The target was an N-acetyltransferase from Bacteroidota.

Target sequence: MIIREITQNDDKAIAHIIRKSLEEYGENKAGTIYFDPILDHMSDQYQQEDSAYFVIEENHQILGGAGIAPLIGEHQKTCELQRIFLKASARGKGLGKMLMEQCLHFARSQAYQQVYLETLPSLKEAVLLYEKYGFQKLEKSMGNTGHAACDLPMLLKL

Starting binder sequence: RRRYYLWYPAPSGLDLDVDENVVAVEPMSDGLTMIEFEVDDDDTEAAEELYERIEREVEERRRR

Structure prediction before any mutation:
Amino acid sequence: MIIREITQNDDKAIAHIIRKSLEEYGENKAGTIYFDPILDHMSDQYQQEDSAYFVIEENHQILGGAGIAPLIGEHQKTCELQRIFLKASARGKGLGKMLMEQCLHFARSQAYQQVYLETLPSLKEAVLLYEKYGFQKLEKSMGNTGHAACDLPMLLKL
Amino acid sequence: RRRYYLWYPAPSGLDLDVDENVVAVEPMSDGLTMIEFEVDDDDTEAAEELYERIEREVEERRRR
């Protein structure tokens, strides 16, 4: 199992995985990344040193990824844990946990003080995992208001 | 430079005889060890050789 930073050669595979996952969750609609052309250019979105998108592969096959990007406007240096997706056949094997730990390692290496995420409260196992790693539920989102599909904001102090 | 992260089911704190390109060896959850290594951006062949050598080293130690 290898994790590495995304390259342009990975953009097509990652876009496919994300779109298929959004379809499976019923999130293939306007206002989501599904129709956003940036999805086809994910490597371009993570070019700054304090950002990264990590892909996980096995046997030269991309299985999914997750990213860290700055969350602008906060007094403490804050990043957002973004776009955690796995192809269906790769789920339930602890790979989402691997991607999260990789992102936290990166966030610490970039001197971030806080990690923000939004998740679905119905994803009980994911919420329990985030809480085990020290994420705490917030009353208000920091970066996105009115996003009905992801209405559980959580924050980890590093 | 480009960073690679190998995640193997190895004992925490395993000391590997690996070369100067290894940046970190860290225990992670579930008995996994993360090995971080770094090579020059334009030397993809060296990255492949290094990660294959690290995989062989880890597997050989697991058999011992």

Nothing here was measured experimentally; all structures and binding effects were computational predictions.

## Variant 1

W7Y/M28K was predicted to stabilize the complex greatly. The starting binder could not be placed reliably, but now Y7, on its first strand, lay against target I3, M98, E101 and Q102 and hydrogen-bonded to Q102. On the second strand, K28 hydrogen-bonded to target H105. Tyrosine's ring and hydroxyl plausibly suited this partly greasy, partly polar patch, although either substitution could have driven the gain. This variant became the incumbent, the design to beat.

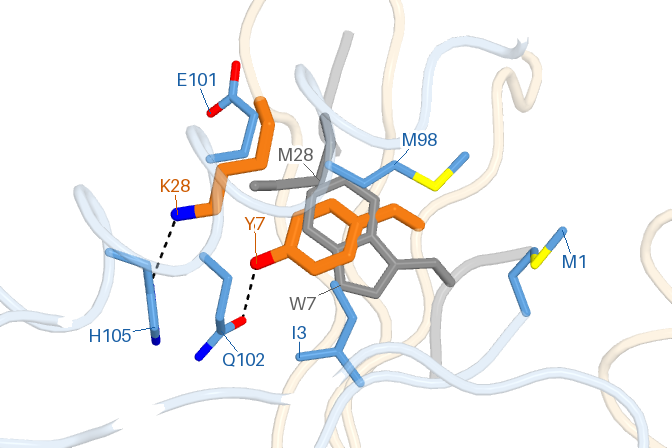
W7Y/M28K near target I3, M98, E101, Q102 and H105, with old side chains gray, new ones orange and target residues blue. In every panel, a dashed line is a polar contact in that particular model; some don't hold up in repeat predictions, and the text doesn't count them.

## Variant 2

R2Y/Y5N was predicted to destabilize the complex severely and was dropped. Binder R2 had only grazed target T7, whereas Y5 had formed a backbone-to-backbone hydrogen bond with target I3 and rested against I3 and Q102. No dependable pose remained. Asparagine can make the same backbone bond, so losing the ring's packing seemed a likelier cause.

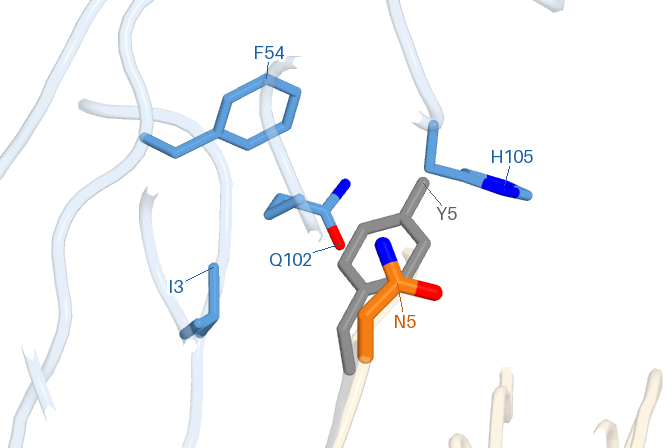
Y5N overlaid on the incumbent's pose, near target I3, F54, Q102 and H105.

## Variant 3

A large predicted destabilization followed L6F/D30T/L32F/F37H, so the incumbent stayed. Binder L6 and F37 had covered target I2, L32 had leaned on target K97, and loop residue D30 had formed salt bridges with target K97 and K132. The variant's placement was uncertain, possibly through lost charge pairing, crowding by the new phenylalanines, or both.

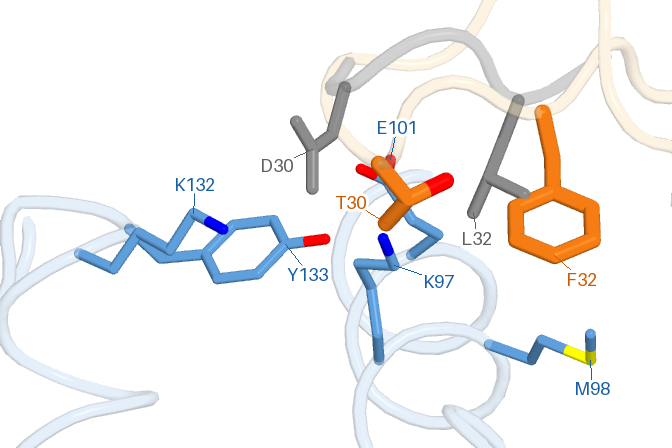
D30T/L32F on the incumbent's pose, beside target K97, M98 and K132.

## Variant 4

Y5T/K28R was also rejected, with the complex predicted to be strongly destabilized. No reliable binding mode emerged. Threonine lacked the ring that had covered target I3 and Q102, while arginine kept the charge of binder K28 but offered target H105 a bulkier group with different hydrogen-bond geometry. Either could have been responsible.

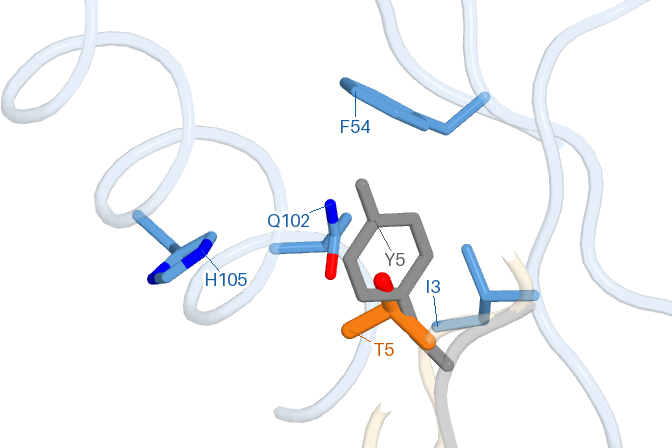
Y5T superimposed on the incumbent's pose, near target I3 and Q102.

## Variant 5

With Y4H/Y7E/E26D, the prediction was a sharply destabilized complex, and none was kept. Binder Y4 had contacted target I2 and R4, and E26 had brushed target H105. Y7E removed a well-packed ring and would have put a negative charge near target E101, making it a plausible reason that the binder no longer had a clear position.

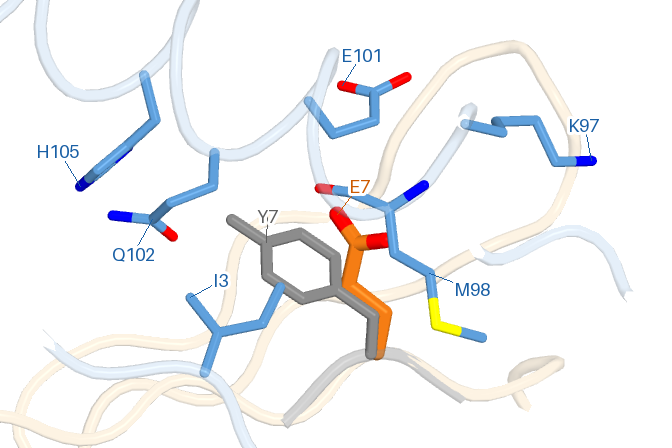
Y7E on the incumbent's pose, among target I3, M98, E101 and Q102.

## Variant 6

Y5L/Y7I/E26S/L32Q was predicted to destabilize the complex heavily, leaving the incumbent in place. The pose became uncertain even though binder positions 5 and 7 stayed hydrophobic. Target I3 and Q102 may have needed flat rings and the Y7 hydroxyl, but the changes beside target H105 and K97 could also have contributed.

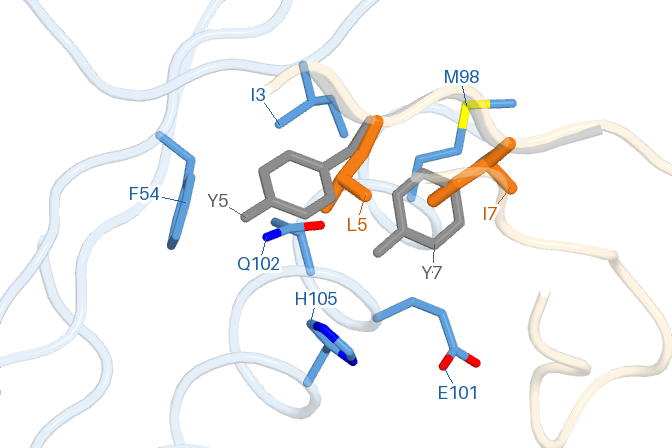
Y5L/Y7I overlaid on the incumbent's pose, with target I3, M98, E101 and Q102.

## Variant 7

D30M alone was predicted to stabilize the complex and was carried forward. The binder loop gave up its salt bridges to target K97 and K132, and methionine instead nestled against both lysines and target Y133. A hydrogen bond from binder S29 to Y133 also disappeared. Lysines have long hydrocarbon stems, and covering these and a tyrosine ring apparently outweighed the polar interactions, which must compete with water.

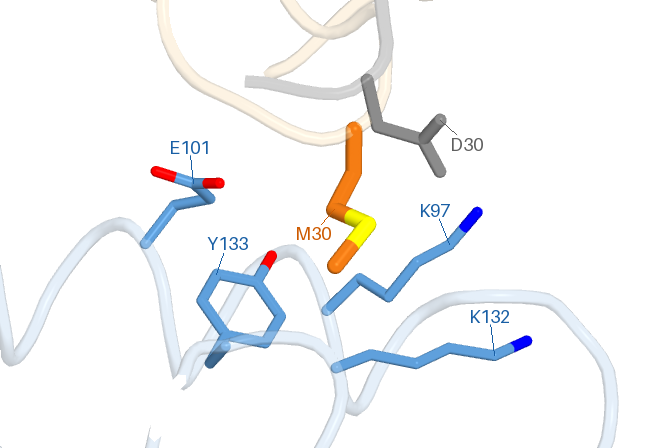
D30M beside target K97, E101, K132 and Y133.

## Variant 8

Y7W/S29G/M30D/L32F brought a major predicted destabilization and was discarded. It undid the methionine packing, replaced the tyrosine bonded to target Q102, removed a serine hydroxyl bonded to target E101 and added bulk near target K97. Without a trustworthy pose, and with all four changed together, the blame could not be divided.

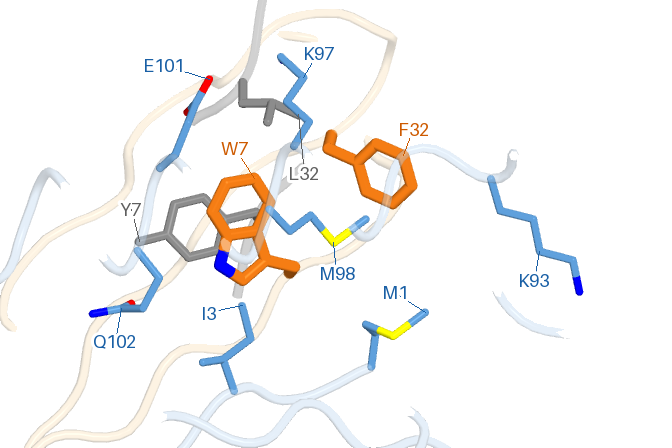
Y7W/L32F near target I3, K97, M98, E101 and Q102.

## Variant 9

The complex was predicted to be greatly destabilized by K28T/M34N, so neither was retained. Binder K28 and M34, on the second and third strands, had both pressed against target H105, with K28 also hydrogen-bonding to it and contacting target E101. The shorter replacements probably could not reach that helix, which would explain the poorly defined pose.

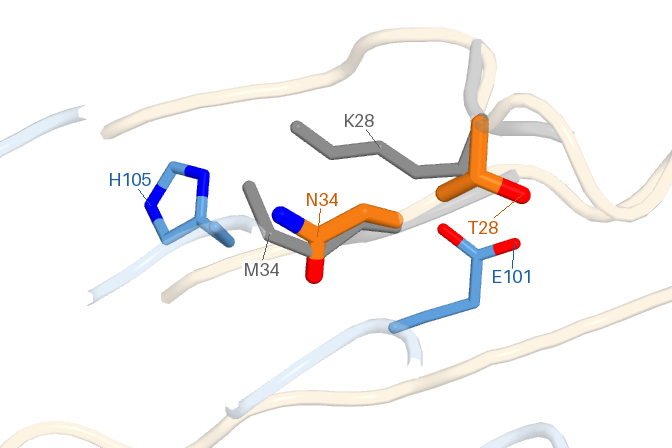
K28T/M34N on the incumbent's pose, with target E101 and H105.

## Variant 10

R3K/L6M/P9D was predicted to stabilize the complex and became the incumbent. All three first-strand residues made only light contact: K3 with target I3 and R4, as before; M6 with target M1 and I2, replacing leucine's firmer contact with I2; and D9, newly, with target K97. Binder L32 also gained packing against target M98. That packing, or an acid near K97, may have helped, but the contacts gave no clear explanation.

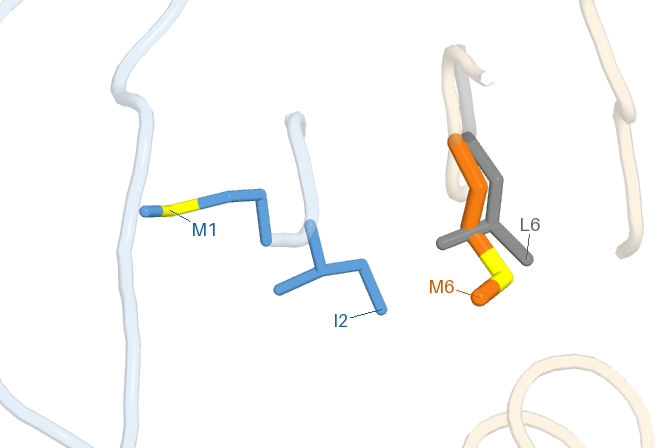
L6M next to target M1 and I2.

## Variant 11

K28H by itself was enough to destabilize the predicted complex severely, so lysine stayed. It had stretched along target E101 and H105 and hydrogen-bonded to the latter, whereas histidine left no credible pose. This single substitution showed that the position mattered, probably because a short, mostly neutral ring could not match lysine's reach and positive charge.

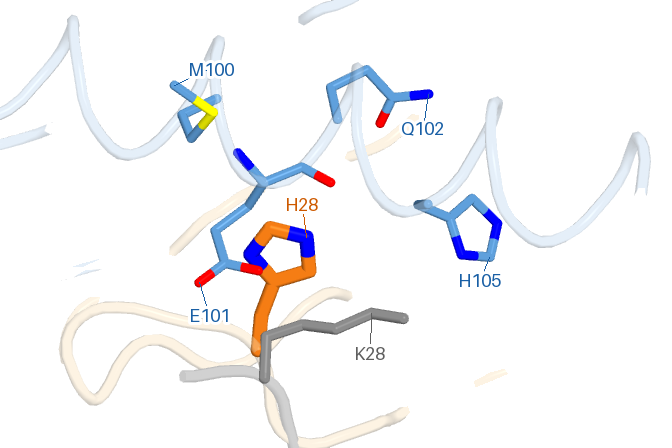
K28H superimposed on the incumbent's pose, near target E101, Q102 and H105.

## Variant 12

Y8F left the predicted stability essentially unchanged, and the incumbent kept Y8. Neither ring made lasting contact with the target. Side chains alternate between the faces of a strand, so this neighbor of binder Y7 probably pointed away from the interface.

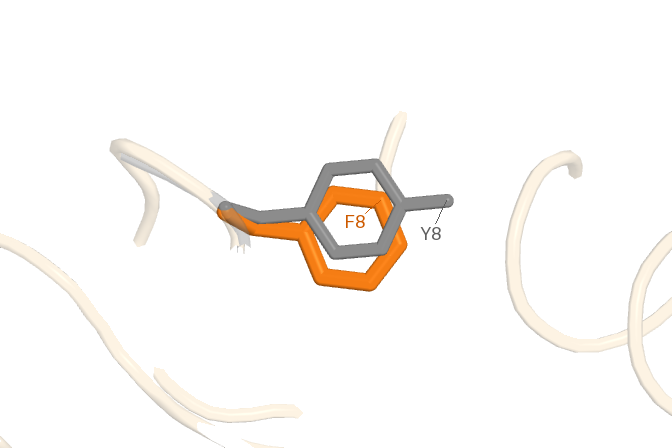
Y8F, with no target residue close enough to be drawn.

## Variant 13

For K3V/Y4Q/Y5I/M30I, strong destabilization was predicted, and the set was dropped. It stripped two rings from the binder strand that ran along target I2, I3 and R4, and put a branched residue where methionine had reached target K97, K132 and Y133. The binder could no longer be positioned reliably, as in the earlier variants that replaced Y5.

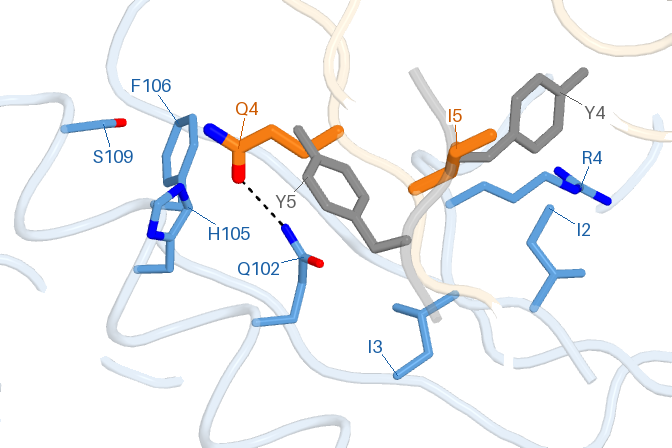
Y4Q/Y5I near target I2, I3, R4 and Q102.

## Variant 14

R2M/Y4Q/L32V/E36Q was predicted to destabilize the complex, though less drastically, and was not adopted. Binder Q4 still contacted target I2 but lost R4, and V32 held target K97 but lost M98. Faint contacts from binder positions 2 and 36 to target T7 and H105, respectively, also vanished. Thinner packing from the smaller side chains at 4 and 32 was a reasonable explanation.

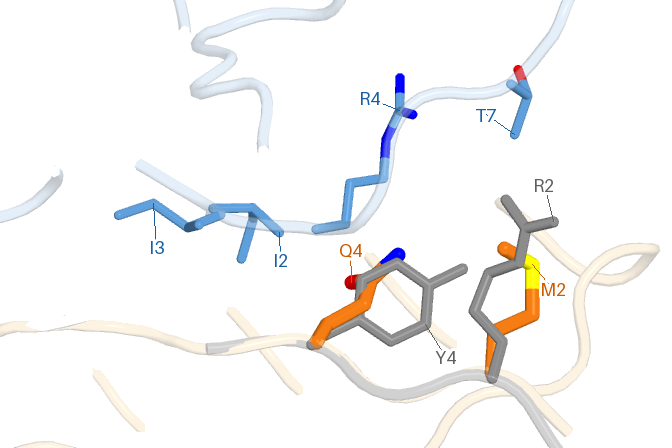
R2M/Y4Q alongside target I2, I3, R4 and T7.

## Variant 15

S29G/A47V/Y51A/E55D stabilized the predicted complex, and all four entered the incumbent. G29 lost serine's side-chain hydrogen bond to target E101 but kept the backbone one, while neighboring M30 gained a backbone hydrogen bond to target K97. Glycine's flexibility may have let the loop settle.

In the binder helix, V47 began to graze target I2, A51 kept contact with I2 but lost tyrosine's packing and hydrogen bond to target M1, and D55 lost a faint M1 contact. Binder F37 also came off target I2. With so much lost, the contacts alone did not explain the gain.

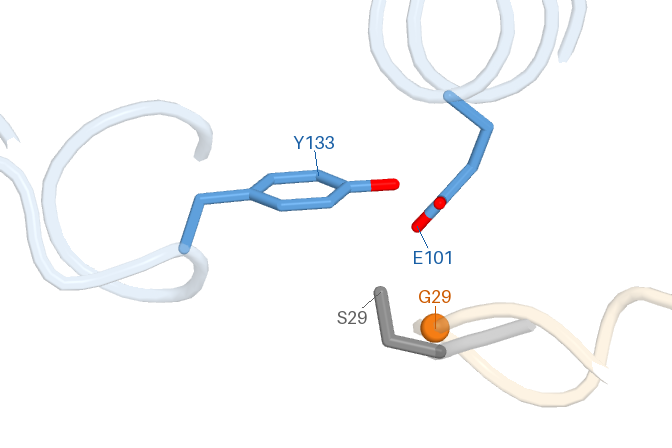
S29G with target E101 and Y133.

## Variant 16

K3D/M6T/Y7R/D9W was predicted to destabilize the complex markedly and was rejected. Binder K3 and M6 had been peripheral, but Y7 had hydrogen-bonded to both the backbone and side chain of target Q102, and D9 by now formed a salt bridge with target K97. Losing that bridge and placing a charge against target I3 and M98 could each explain why no convincing pose remained.

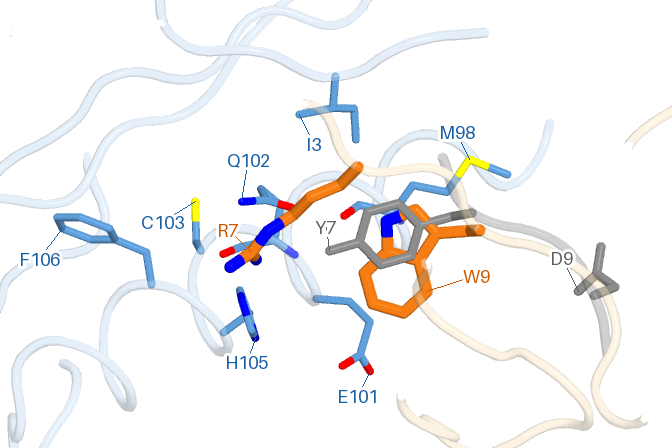
Y7R/D9W on the incumbent's pose, near target I3, M98, E101 and Q102.

## Variant 17

Predicted destabilization also followed Y4L/M30L, so the incumbent stood. Binder L4 touched target I2 and R4 as tyrosine had. L30 packed against target K97, K132 and Y133 but lacked the backbone hydrogen bond to K97. Branching may have shifted the loop, or leucine may have covered R4 less well than a ring; the similar contacts left this open.

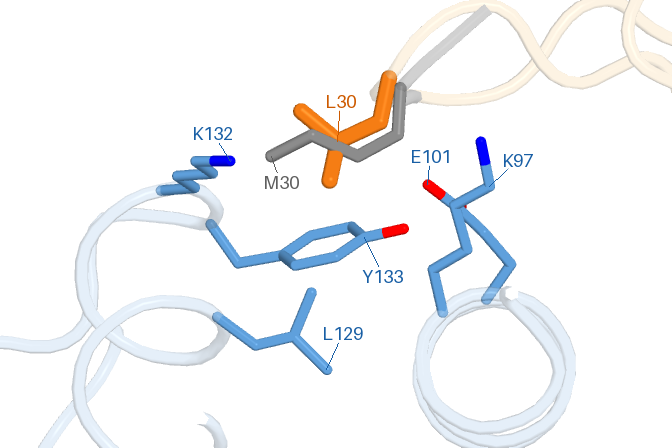
M30L among target K97, L129, K132 and Y133.

## Variant 18

D9G/E26D/L32F/E36P produced a large predicted destabilization and was set aside. The pose was unresolved. Glycine removed the salt bridge to target K97, and phenylalanine may have crowded target K97 and M98. Binder E26 and E36 had only skimmed target H105, but proline at 36 could have disrupted the third strand itself.

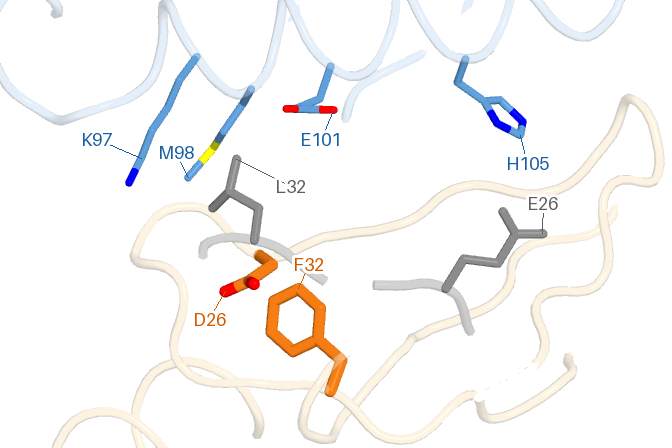
E26D/L32F overlaid on the incumbent's pose, with target K97, M98, E101 and H105.

## What the predictions favored

Variant 15 was the best overall, with a complex predicted to be far more stable than the starting one. It carried R3K/L6M/W7Y/P9D/M28K/S29G/D30M/A47V/Y51A/E55D.

Final binder sequence: RRKYYMYYDAPSGLDLDVDENVVAVEPKGMGLTMIEFEVDDDDTEAVEELAERIDREVEERRRR

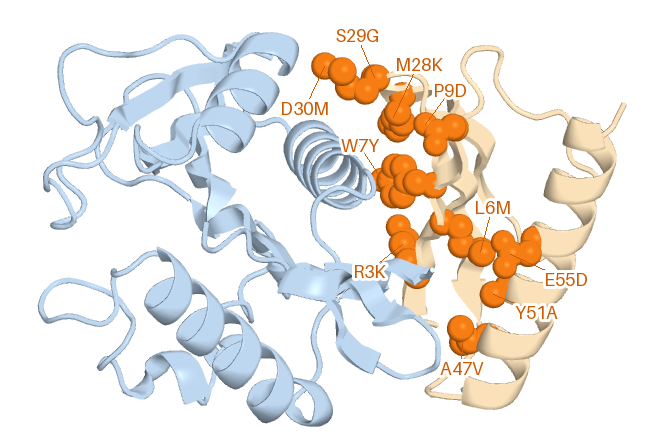
The whole final complex, with the target pale blue, the binder pale orange and side chains that differ from the start as orange spheres.

The predictions favored an aromatic first strand on the binder: Y4 over target I2 and R4, Y5 paired through its backbone with target I3, and Y7 against target I3, M98 and E101 while hydrogen-bonding to Q102. These tyrosines were only changed alongside other residues, so their individual worth remained an inference.

Single substitutions gave firmer support to a long, positive lysine at binder position 28, facing target E101 and H105, and to a flexible, hydrophobic methionine at 30, facing target K132 and Y133. The backbones of G29 and M30 bonded to target E101 and K97, respectively. Around them, acidic D9 paired with target K97, L32 covered target K97 and M98, and M34 met target H105. From the binder helix, E48 hydrogen-bonded to target H60 and a small A51 sufficed against target I2.

The predictions disfavored variants that replaced the interface tyrosines or K28, put branched residues at 30, or exchanged L32 for something bulkier, smaller or polar. They also argued against automatically answering target lysines with an acid, since at binder position 30 hydrophobic packing fared better than salt bridges.